Client: The site I want to cover on TV0864, a UPF0173 metal-dependent hydrolase from Thermoplasma volcanium, mixes nonpolar side chains with charges and exposed backbone. How does a 63-residue minibinder displace water from such a surface without leaving polar groups unpaired?

The target sequence is: MDVKIIWHGHACFSIEGKKNVLIDPFLTGNPMAKVKAEDLNPDIILVTHGHYDHAADAVSISKRTGAPVLSVFELSEIFKESGINTIDINPGGTVEFEGVSIKATIATHSSSYDGRYAGNPVGYVIDIGRKIYHAGDTGYFKDMELIGSVDRPEISLLPIGGHYTMDVDGAVEALKMLKSPIAIPMHYNTFDVIKADPLRFKNLAAAVGTYVIVPKVEEPVEL

The starting binder is: MKKDFSDKIFVKVYNILKHMKNNKTMSPEELMKEIRIAAKVAKKQLGIDEEEAIKELMELLKE

Co-folded model of the target and the binder:
């Protein structure tokens, strides 16, 4: 099965295979965005947490396309108020959606949606014939060793911007635990407070056994 | 393919490099830089000598 990963900027990714999975849709107000929310036609939308820079376009895309929004229980309850289809999950749970397996992982962050408590922030392990870990917003944590040994993601999508998440050096520590053969940096250079050098990340990650791809926005990574 | 270069991680990196080369997204200098980085990954993951990995990747990417 051919799988493509497309970075739409910040933490927003499409994973295109037998189904089209959209993660953390933030196009409206995203200075990196080269496409609009209305240009995306996913089969399912995943939201790691309720902050605007991850959840901004989830409701509008879902209303237009009919695609359900998958998120943790409390955020899903908020999304239901908008009349969209939702799928709820919590850390450690797995949902099967039309042949795609989605497991929620721990993330060390916070989550609110429009000022309301939105439950735990999460990452996702997505199995669409290839296994991809989207860490969401997080620092590194010891249970990344279990993600590495139990889930065994082929590709890790990791924040490197610092300040609100792990920085480059923190993401390299995460890779020592995850041991994914491939990684893609995210959540960097979108705003001045989260500046990072993705080539420094690429060089340091190679030393711990991970090949980093630094894609351009809208440039597909074909697996 | 020499040694255990058929290992899934080495094949995955090779396929990525092949796609990038075929799509003409890199100069020859950029491709050589990526080959050196991939060889470092191969050394760390598989214990393969870095210069051997470079030679193997260059041979595989000729085609």
């Amino acid at each position: 099965m051919d799988v493509k990963i497309i970075w739409h900027g910040h933490a927003c990714f499409s994973i295109e295979g037998k189904k089209n999975v959209l993660i953390d849709p933030f196009l409206t107000g995203n200075p990196m965005a080269k496409v609009k929310a209305e240009d995306l036609n996913p089969d399912i939308i995943l939201v790691t947490h309720g902050h605007y820079d991850h959840a901004a376009d989830a409701v509008s895309i879902s209303k237009r396309t009919g695609a359900p929004v998958l998120s943790v229980f409390e955020l899903s309850e908020i999304f239901k108020e908008s009349g969209i289809n939702t799928i709820d999950i919590n850390p450690g749970g797995t949902v099967e959606f039309e042949g795609v397996s989605i497991k929620a992982t721990i993330a060390t962050h916070s989550s609110s949606y429009d000022g309301r408590y939105a439950g735990n922030p999460v990452g996702y392990v997505i199995d669409i014939g290839r296994k991809i870990y989207h860490a969401g917003d997080t620092g590194y944590f010891k249970d990344m060793e279990l993600i590495g040994s139990v889930d065994r993601p082929e590709i890790s999508l990791l924040p490197i911007g610092g300040h609100y998440t792990m920085d480059v050096d923190g993401a390299v520590e995460a890779l020592k635990m995850l041991k994914s053969p491939i990684a893609i940096p995210m959540h960097y250079n979108t705003f001045d407070v989260i500046k990072a050098d993705p080539l420094r990340f690429k060089n340091l990650a190679a030393a711990v056994g991970t090949y980093v791809i630094v894609p351009k926005v809208e440039e597909p990574v074909e697996l | 393919m020499k040694k255990d270069f058929s290992d899934k991680i080495f094949v995955k990196v090779y396929n990525i490099l092949k796609h990038m080369k075929n799509n003409k997204t890199m100069s020859p200098e950029e491709l050589m830089k990526e080959i050196r980085i991939a060889a470092k990954v191969a050394k760390k993951q598989l214990g393969i000598d870095e210069e051997e990995a470079i030679k193997e990747l260059m041979e595989l990417l000729k085609e």

Consultant: All the structures and outcomes here are model predictions, untested by experiment. The binder uses two helices. The first lies against target Pro181, Ile182, Tyr211 and Ile213, and the second runs along target Lys202, Ala206, Gly209 and Tyr211. Each round changes the parent sequence, meaning the best binder so far, and is judged against it.

Client: In the model, does changing Ile16 to Glu, Thr25 to Arg and Lys44 to Gly tighten or loosen the complex?

Consultant: It loosens the modelled complex, so the parent sequence stays. Ile16 rests on target Ile182 and Ile213, whereas Glu16 meets target Tyr211 and Ile213, putting a charge in nonpolar surroundings. Gly44 gives up most of the lysine's contact with target Val208 and Gly209, and Arg25, in the binder's loop, finds no steady partner. Burying the glutamate is a plausible cost, but the changes are not separated.

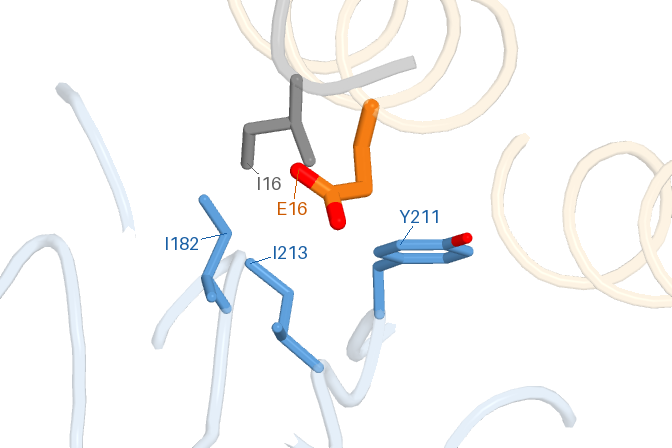
Ile16 to Glu, with the old side chain gray, the new one orange, and target Ile182, Tyr211 and Ile213 blue. Here and below, any dashes link polar atoms that lie close in one sampled model; the discussion ignores those that don't recur across predictions.

Client: Can I order Ile9 to Met, Val13 to Phe and Ile37 to Trp without worrying about losing binding?

Consultant: No, predicted binding drops, and the changes are discarded. In the parent sequence, Ile9 touches target Pro181, Val13 target Tyr211, and Ile37 target Lys202 and Tyr211. The variant cannot be placed reliably, so its contacts are unknown. The added bulk may be more than this face accommodates.

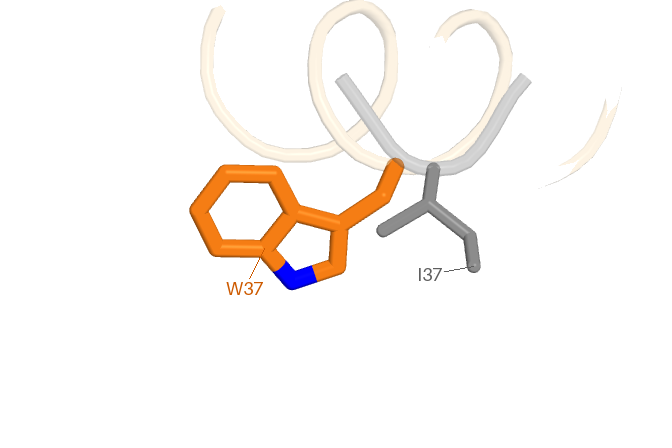
Ile37 to Trp, with the old binder laid onto the new pose and no target residue near enough to draw.

Client: Is Asn15 to Lys a favourable change for binding?

Consultant: Neutral in the prediction, so Asn15 stays. Neither side chain at this first-helix position holds a contact with the target, and the shifts elsewhere have no apparent net effect.

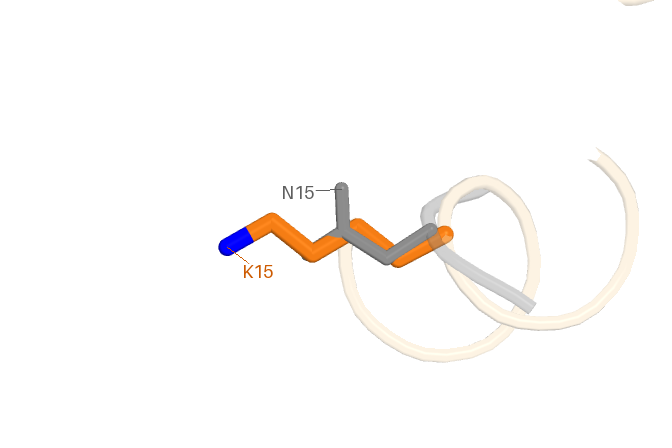
Asn15 to Lys, with no target residue near enough to draw.

Client: Rate Val13 to Ile: helps, hurts, or neutral?

Consultant: It helps predicted binding and joins the parent sequence. Oddly, Val13 touches target Tyr211 while Ile13 has no steady target contact. Binder Ile16 and Leu17 now reach that tyrosine, and Ile9 leaves target Pro181. The extra carbon may act indirectly, by adjusting how the first helix sits.

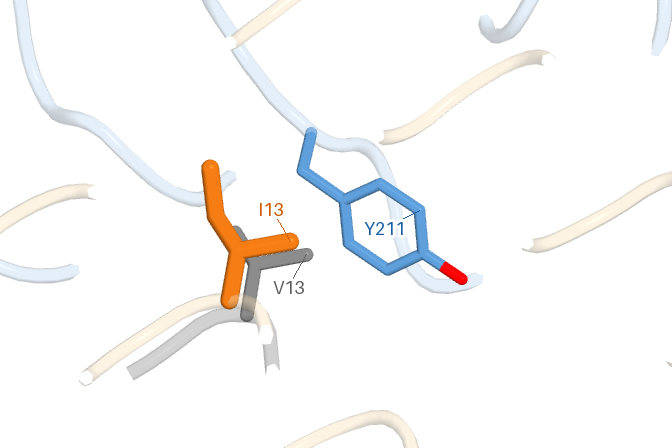
Val13 to Ile, shown with target Tyr211.

Client: Does Lys24 to Asn give stronger binding than the parent sequence?

Consultant: No, computed binding is about the same, and Lys24 stays. This loop lysine forms a salt bridge with target Glu219, while asparagine makes no lasting contact. The bridge is probably worth little, as is common when water competes for both charges.

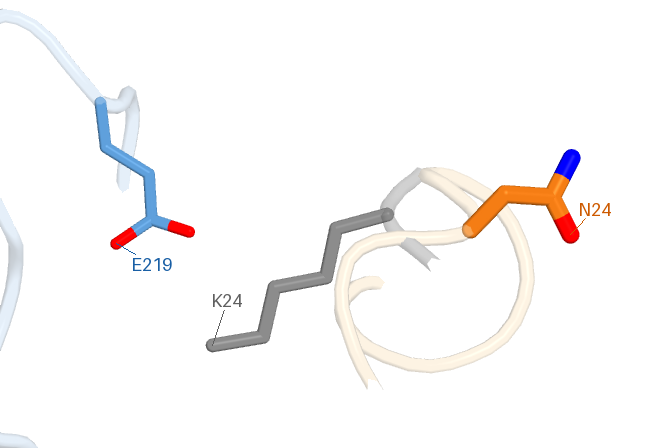
Lys24 to Asn, shown with target Glu219.

Client: Does Lys40 to Ile tighten or loosen the modelled complex?

Consultant: Neither; predicted binding is essentially unchanged, so the lysine remains. Both side chains lean from the second helix onto target Ala206, which suggests that the lysine's hydrocarbon stem already supplies what that small surface can use.

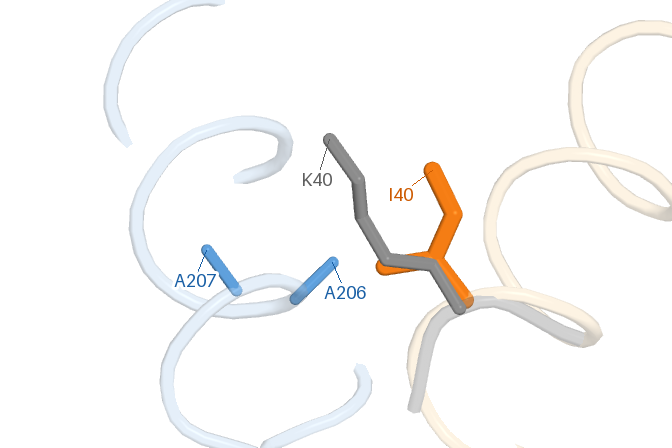
Lys40 to Ile, shown with target Ala206 and Ala207.

Client: Can I order Lys44 to Asn without losing binding?

Consultant: Yes, binding is expected to improve slightly, and the change is kept. Lys44, on the second helix, lies across target Ala207, Val208 and Gly209. Asn44 still touches target Ala207 and hydrogen-bonds to the backbone there and at Ala206. Carbonyls at the end of a helix often lack partners, so a short amide may suit this spot.

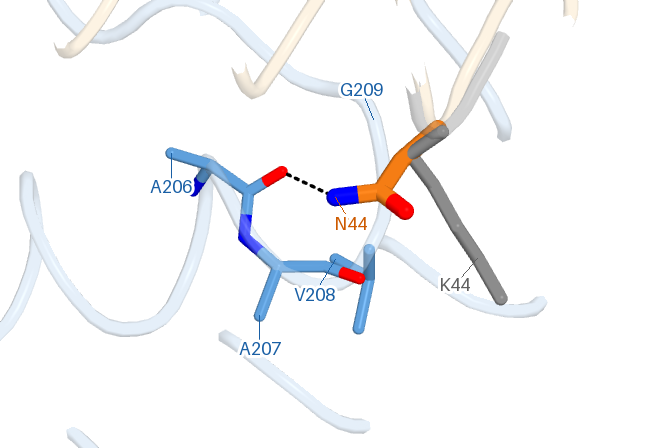
Lys44 to Asn, shown with target Ala206, Ala207, Val208 and Gly209.

Client: Is the combination of Thr25 to Ser, Arg36 to Lys and Asn44 to Ile favourable?

Consultant: No, it is predicted to be unfavourable and is dropped. Binder positions 25 and 36 have no steady target contact before or after. Ile44 covers target Ala207, Val208 and Gly209, but its side chain cannot make the asparagine's hydrogen bonds. That is a likely cost, though not an isolated one, and binder His19 and Lys24 also lose their contacts with target Glu222 and Glu219.

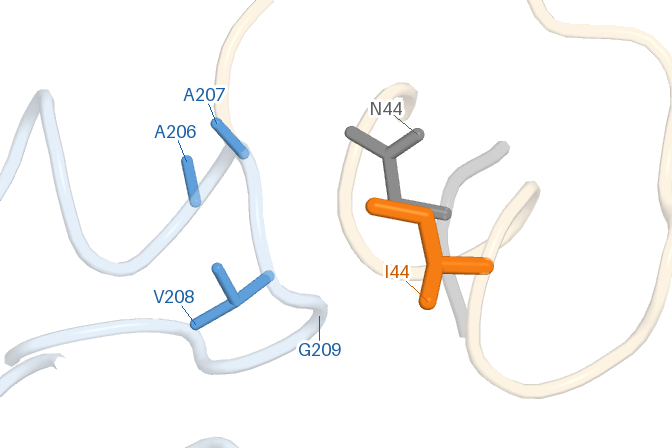
Asn44 to Ile, shown with target Ala206, Ala207, Val208 and Gly209.

Client: How do you rate Glu34 to Ile: helps, hurts, or neutral?

Consultant: It hurts predicted binding severely, so Glu34 stays. From the second helix, the glutamate forms a salt bridge with target Lys202 and a hydrogen bond with target Tyr211. Isoleucine can make neither, and the model no longer finds a dependable binding arrangement. These polar contacts probably fix the helix's position on the target.

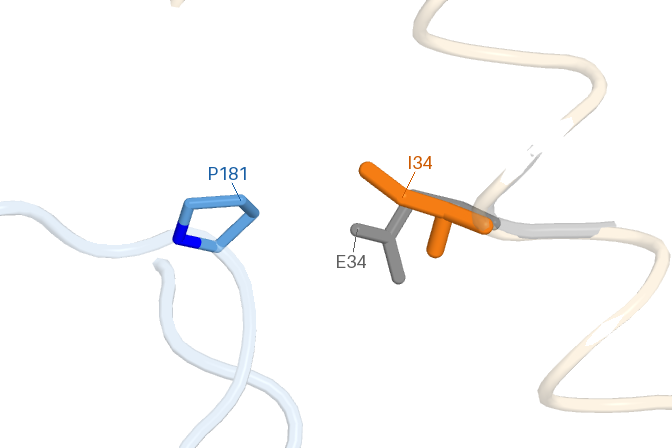
Glu34 to Ile, with the old binder laid onto the new pose and target Pro181 drawn.

Client: Does Gln45 to Arg bring stronger binding than the parent sequence has?

Consultant: Yes, stronger binding is predicted, and Arg45 is carried forward. Gln45, on the second helix, touches target Gly209 and hydrogen-bonds to its backbone. Arginine preserves this, adds hydrogen bonds to the backbone of target Lys179 and Ser180, and lies against target Pro181. Its length and branched donor group appear to let it span both target loops.

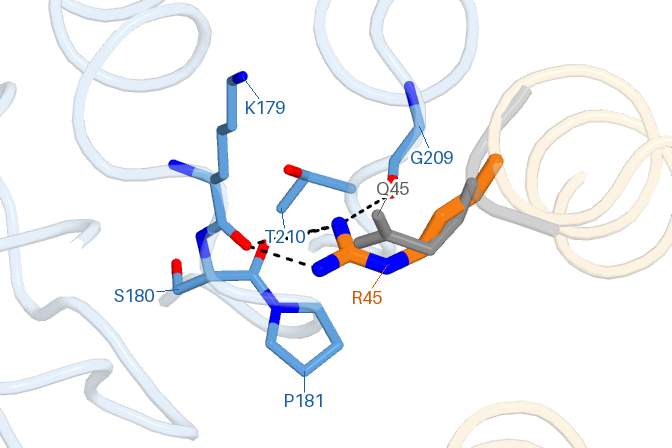
Gln45 to Arg, shown with target Lys179, Ser180, Pro181, Gly209 and Thr210.

Client: In the model, does His19 to Phe tighten or loosen the complex?

Consultant: Neither; modelled binding holds level, and His19 stays. Both rings reach from the first helix to target Glu222, but only histidine hydrogen-bonds to its backbone. Either that bond contributes little, or new contacts, such as binder Ile16 and Leu17 on target Tyr211, make up for it.

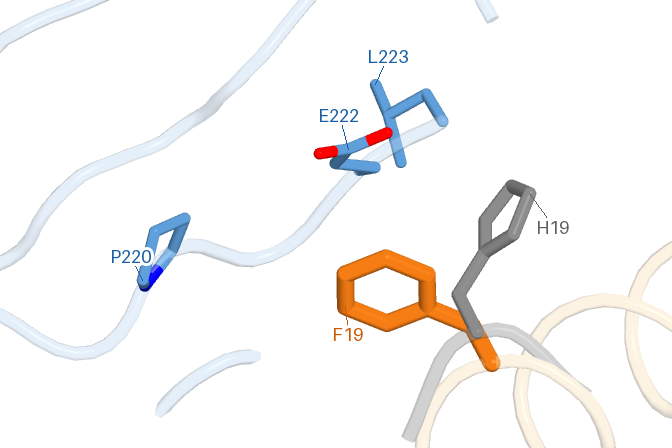
His19 to Phe, shown with target Pro220, Glu222 and Leu223.

Client: Can I order Leu17 to Gln without worrying about binding?

Consultant: No, predicted binding falls sharply, so Leu17 stays. Both residues only graze target Tyr211, so their direct contacts do not explain the loss. Nearby, binder Ile16 leaves target Ile182, and His19 leaves target Glu222. Leucine may support the first helix through nonpolar packing that glutamine cannot replace.

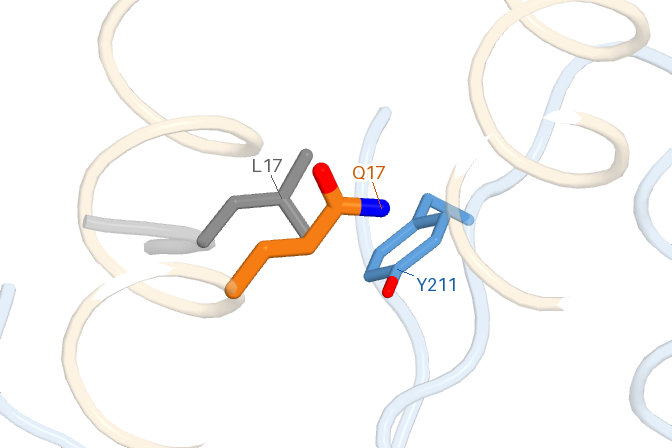
Leu17 to Gln, shown with target Tyr211.

Client: Is it favourable to change Tyr14 to Phe, Lys40 to Arg and Asn44 to Glu?

Consultant: No, the prediction is unfavourable, and none is kept. Binder position 14 has no steady target contact either way, and Arg40 touches target Ala206 as the lysine does. Glu44 remains against target Ala207 but loses the hydrogen bond to the Ala206 backbone, as expected of a carboxylate, which cannot donate one. The first helix also sheds contacts with target Pro181, Tyr211 and Ile213, and no single change can be blamed.

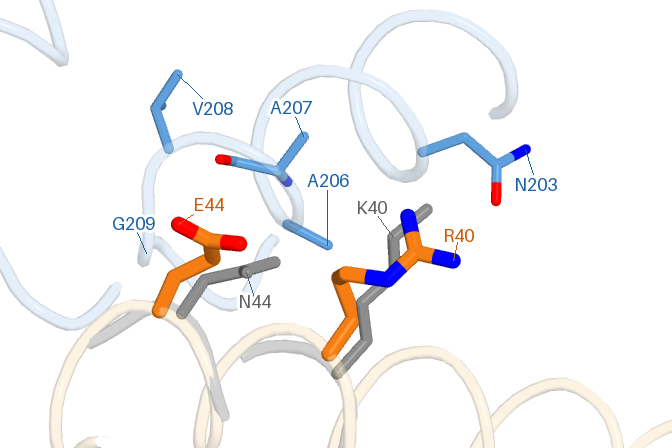
Asn44 to Glu and Lys40 to Arg, shown with target Asn203, Ala206, Ala207, Val208 and Gly209.

Client: Rate Lys12 to Leu, His19 to Asn and Val41 to Ala together: helps, hurts, or neutral?

Consultant: Neutral by prediction, so the parent sequence stands. On the first helix, Leu12 gives up the lysine's salt bridge with target Glu154 but still touches that residue, avoids the like charge of target Arg130 and reaches target Ile182. Asn19 reproduces the histidine's contacts with target Glu222. On the second helix, Ala41 keeps the valine's contacts with target Ala206, Gly209, Thr210 and Tyr211. Binder Arg45 loses its bond to target Ser180, so gains and losses may cancel.

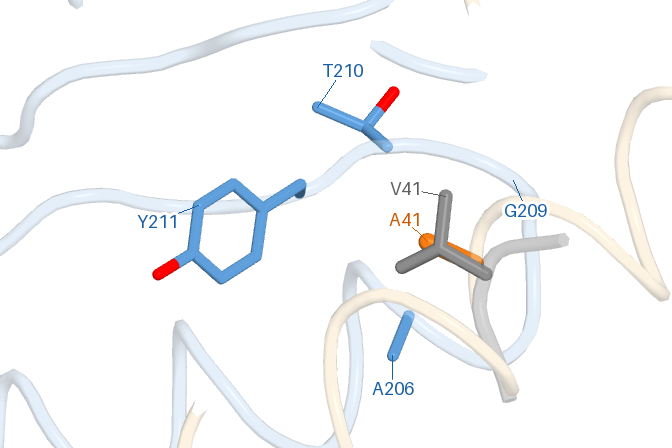
Val41 to Ala, shown with target Ala206, Gly209, Thr210 and Tyr211.

Client: Do Lys12 to Leu, Lys24 to Asn and Val41 to Ala give stronger binding than the parent sequence?

Consultant: Yes, computed binding is stronger, and all three are kept. Leu12 trades the lysine's charged neighbours for target Ile182 and Leu223, and binder Ile16 also reaches that leucine. Asn24 loses only a glancing contact with target Glu219, and Ala41 leaves target Gly209 but keeps Ala206, Thr210 and Tyr211. Unlike in the previous round, binder His19 remains and Arg45 holds its bond to target Ser180. That may let the wider nonpolar contact pay off, though the credit cannot be divided.

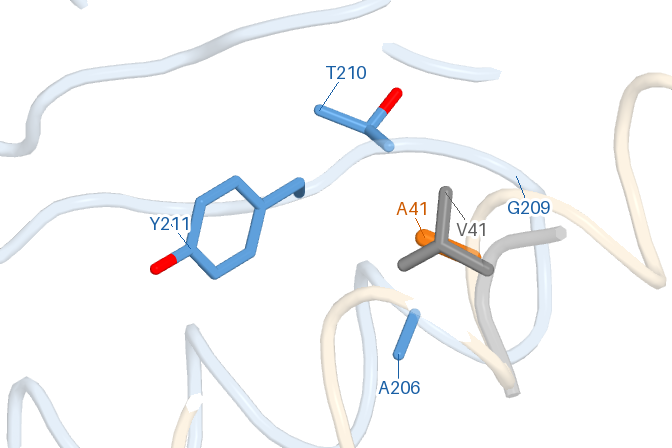
Val41 to Ala, shown beside target Ala206, Gly209, Thr210 and Tyr211.

Client: Which design is best overall, and what does this target want?

Consultant: That last design, predicted to bind far better than the start and with a confidently modelled interface. It carries Lys12 to Leu, Val13 to Ile, Lys24 to Asn, Val41 to Ala, Lys44 to Asn and Gln45 to Arg.

Its sequence is: MKKDFSDKIFVLIYNILKHMKNNNTMSPEELMKEIRIAAKAAKNRLGIDEEEAIKELMELLKE

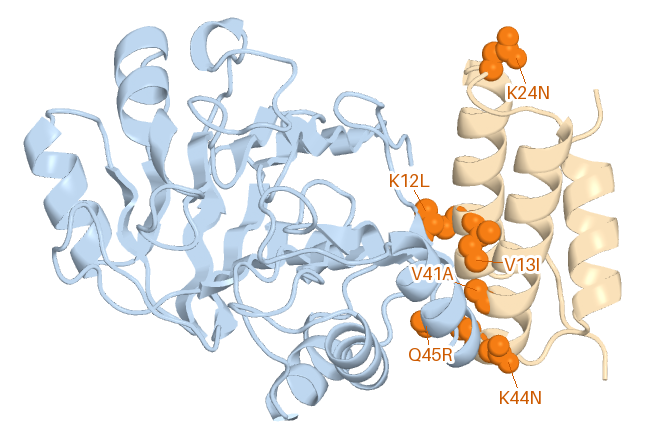
The whole final complex, with the target pale blue, the binder pale orange and the side chains that differ from the start as orange spheres.

Consultant: The predictions favour a nonpolar centre with well-placed polar groups around it. Aliphatic side chains at binder positions 9, 12, 13, 16 and 17 cover target Pro181, Ile182, Tyr211, Ile213 and Leu223, while binder Ile37, Ala38 and Ala41 close around the tyrosine. The favoured polar residues are binder Glu34, paired with target Lys202 and Tyr211, and donors for exposed target backbone: a long arginine at 45 and, by a slight margin, a short asparagine at 44. Binder positions 15, 19, 24 and 40 tolerate the single changes tried.

The predictions argue most strongly against making binder position 34 nonpolar or position 17 polar. With less certainty, because the changes come in groups, they also discourage a charge at 16, large aromatics at 13 and 37, and side chains at 44 that cannot donate a hydrogen bond.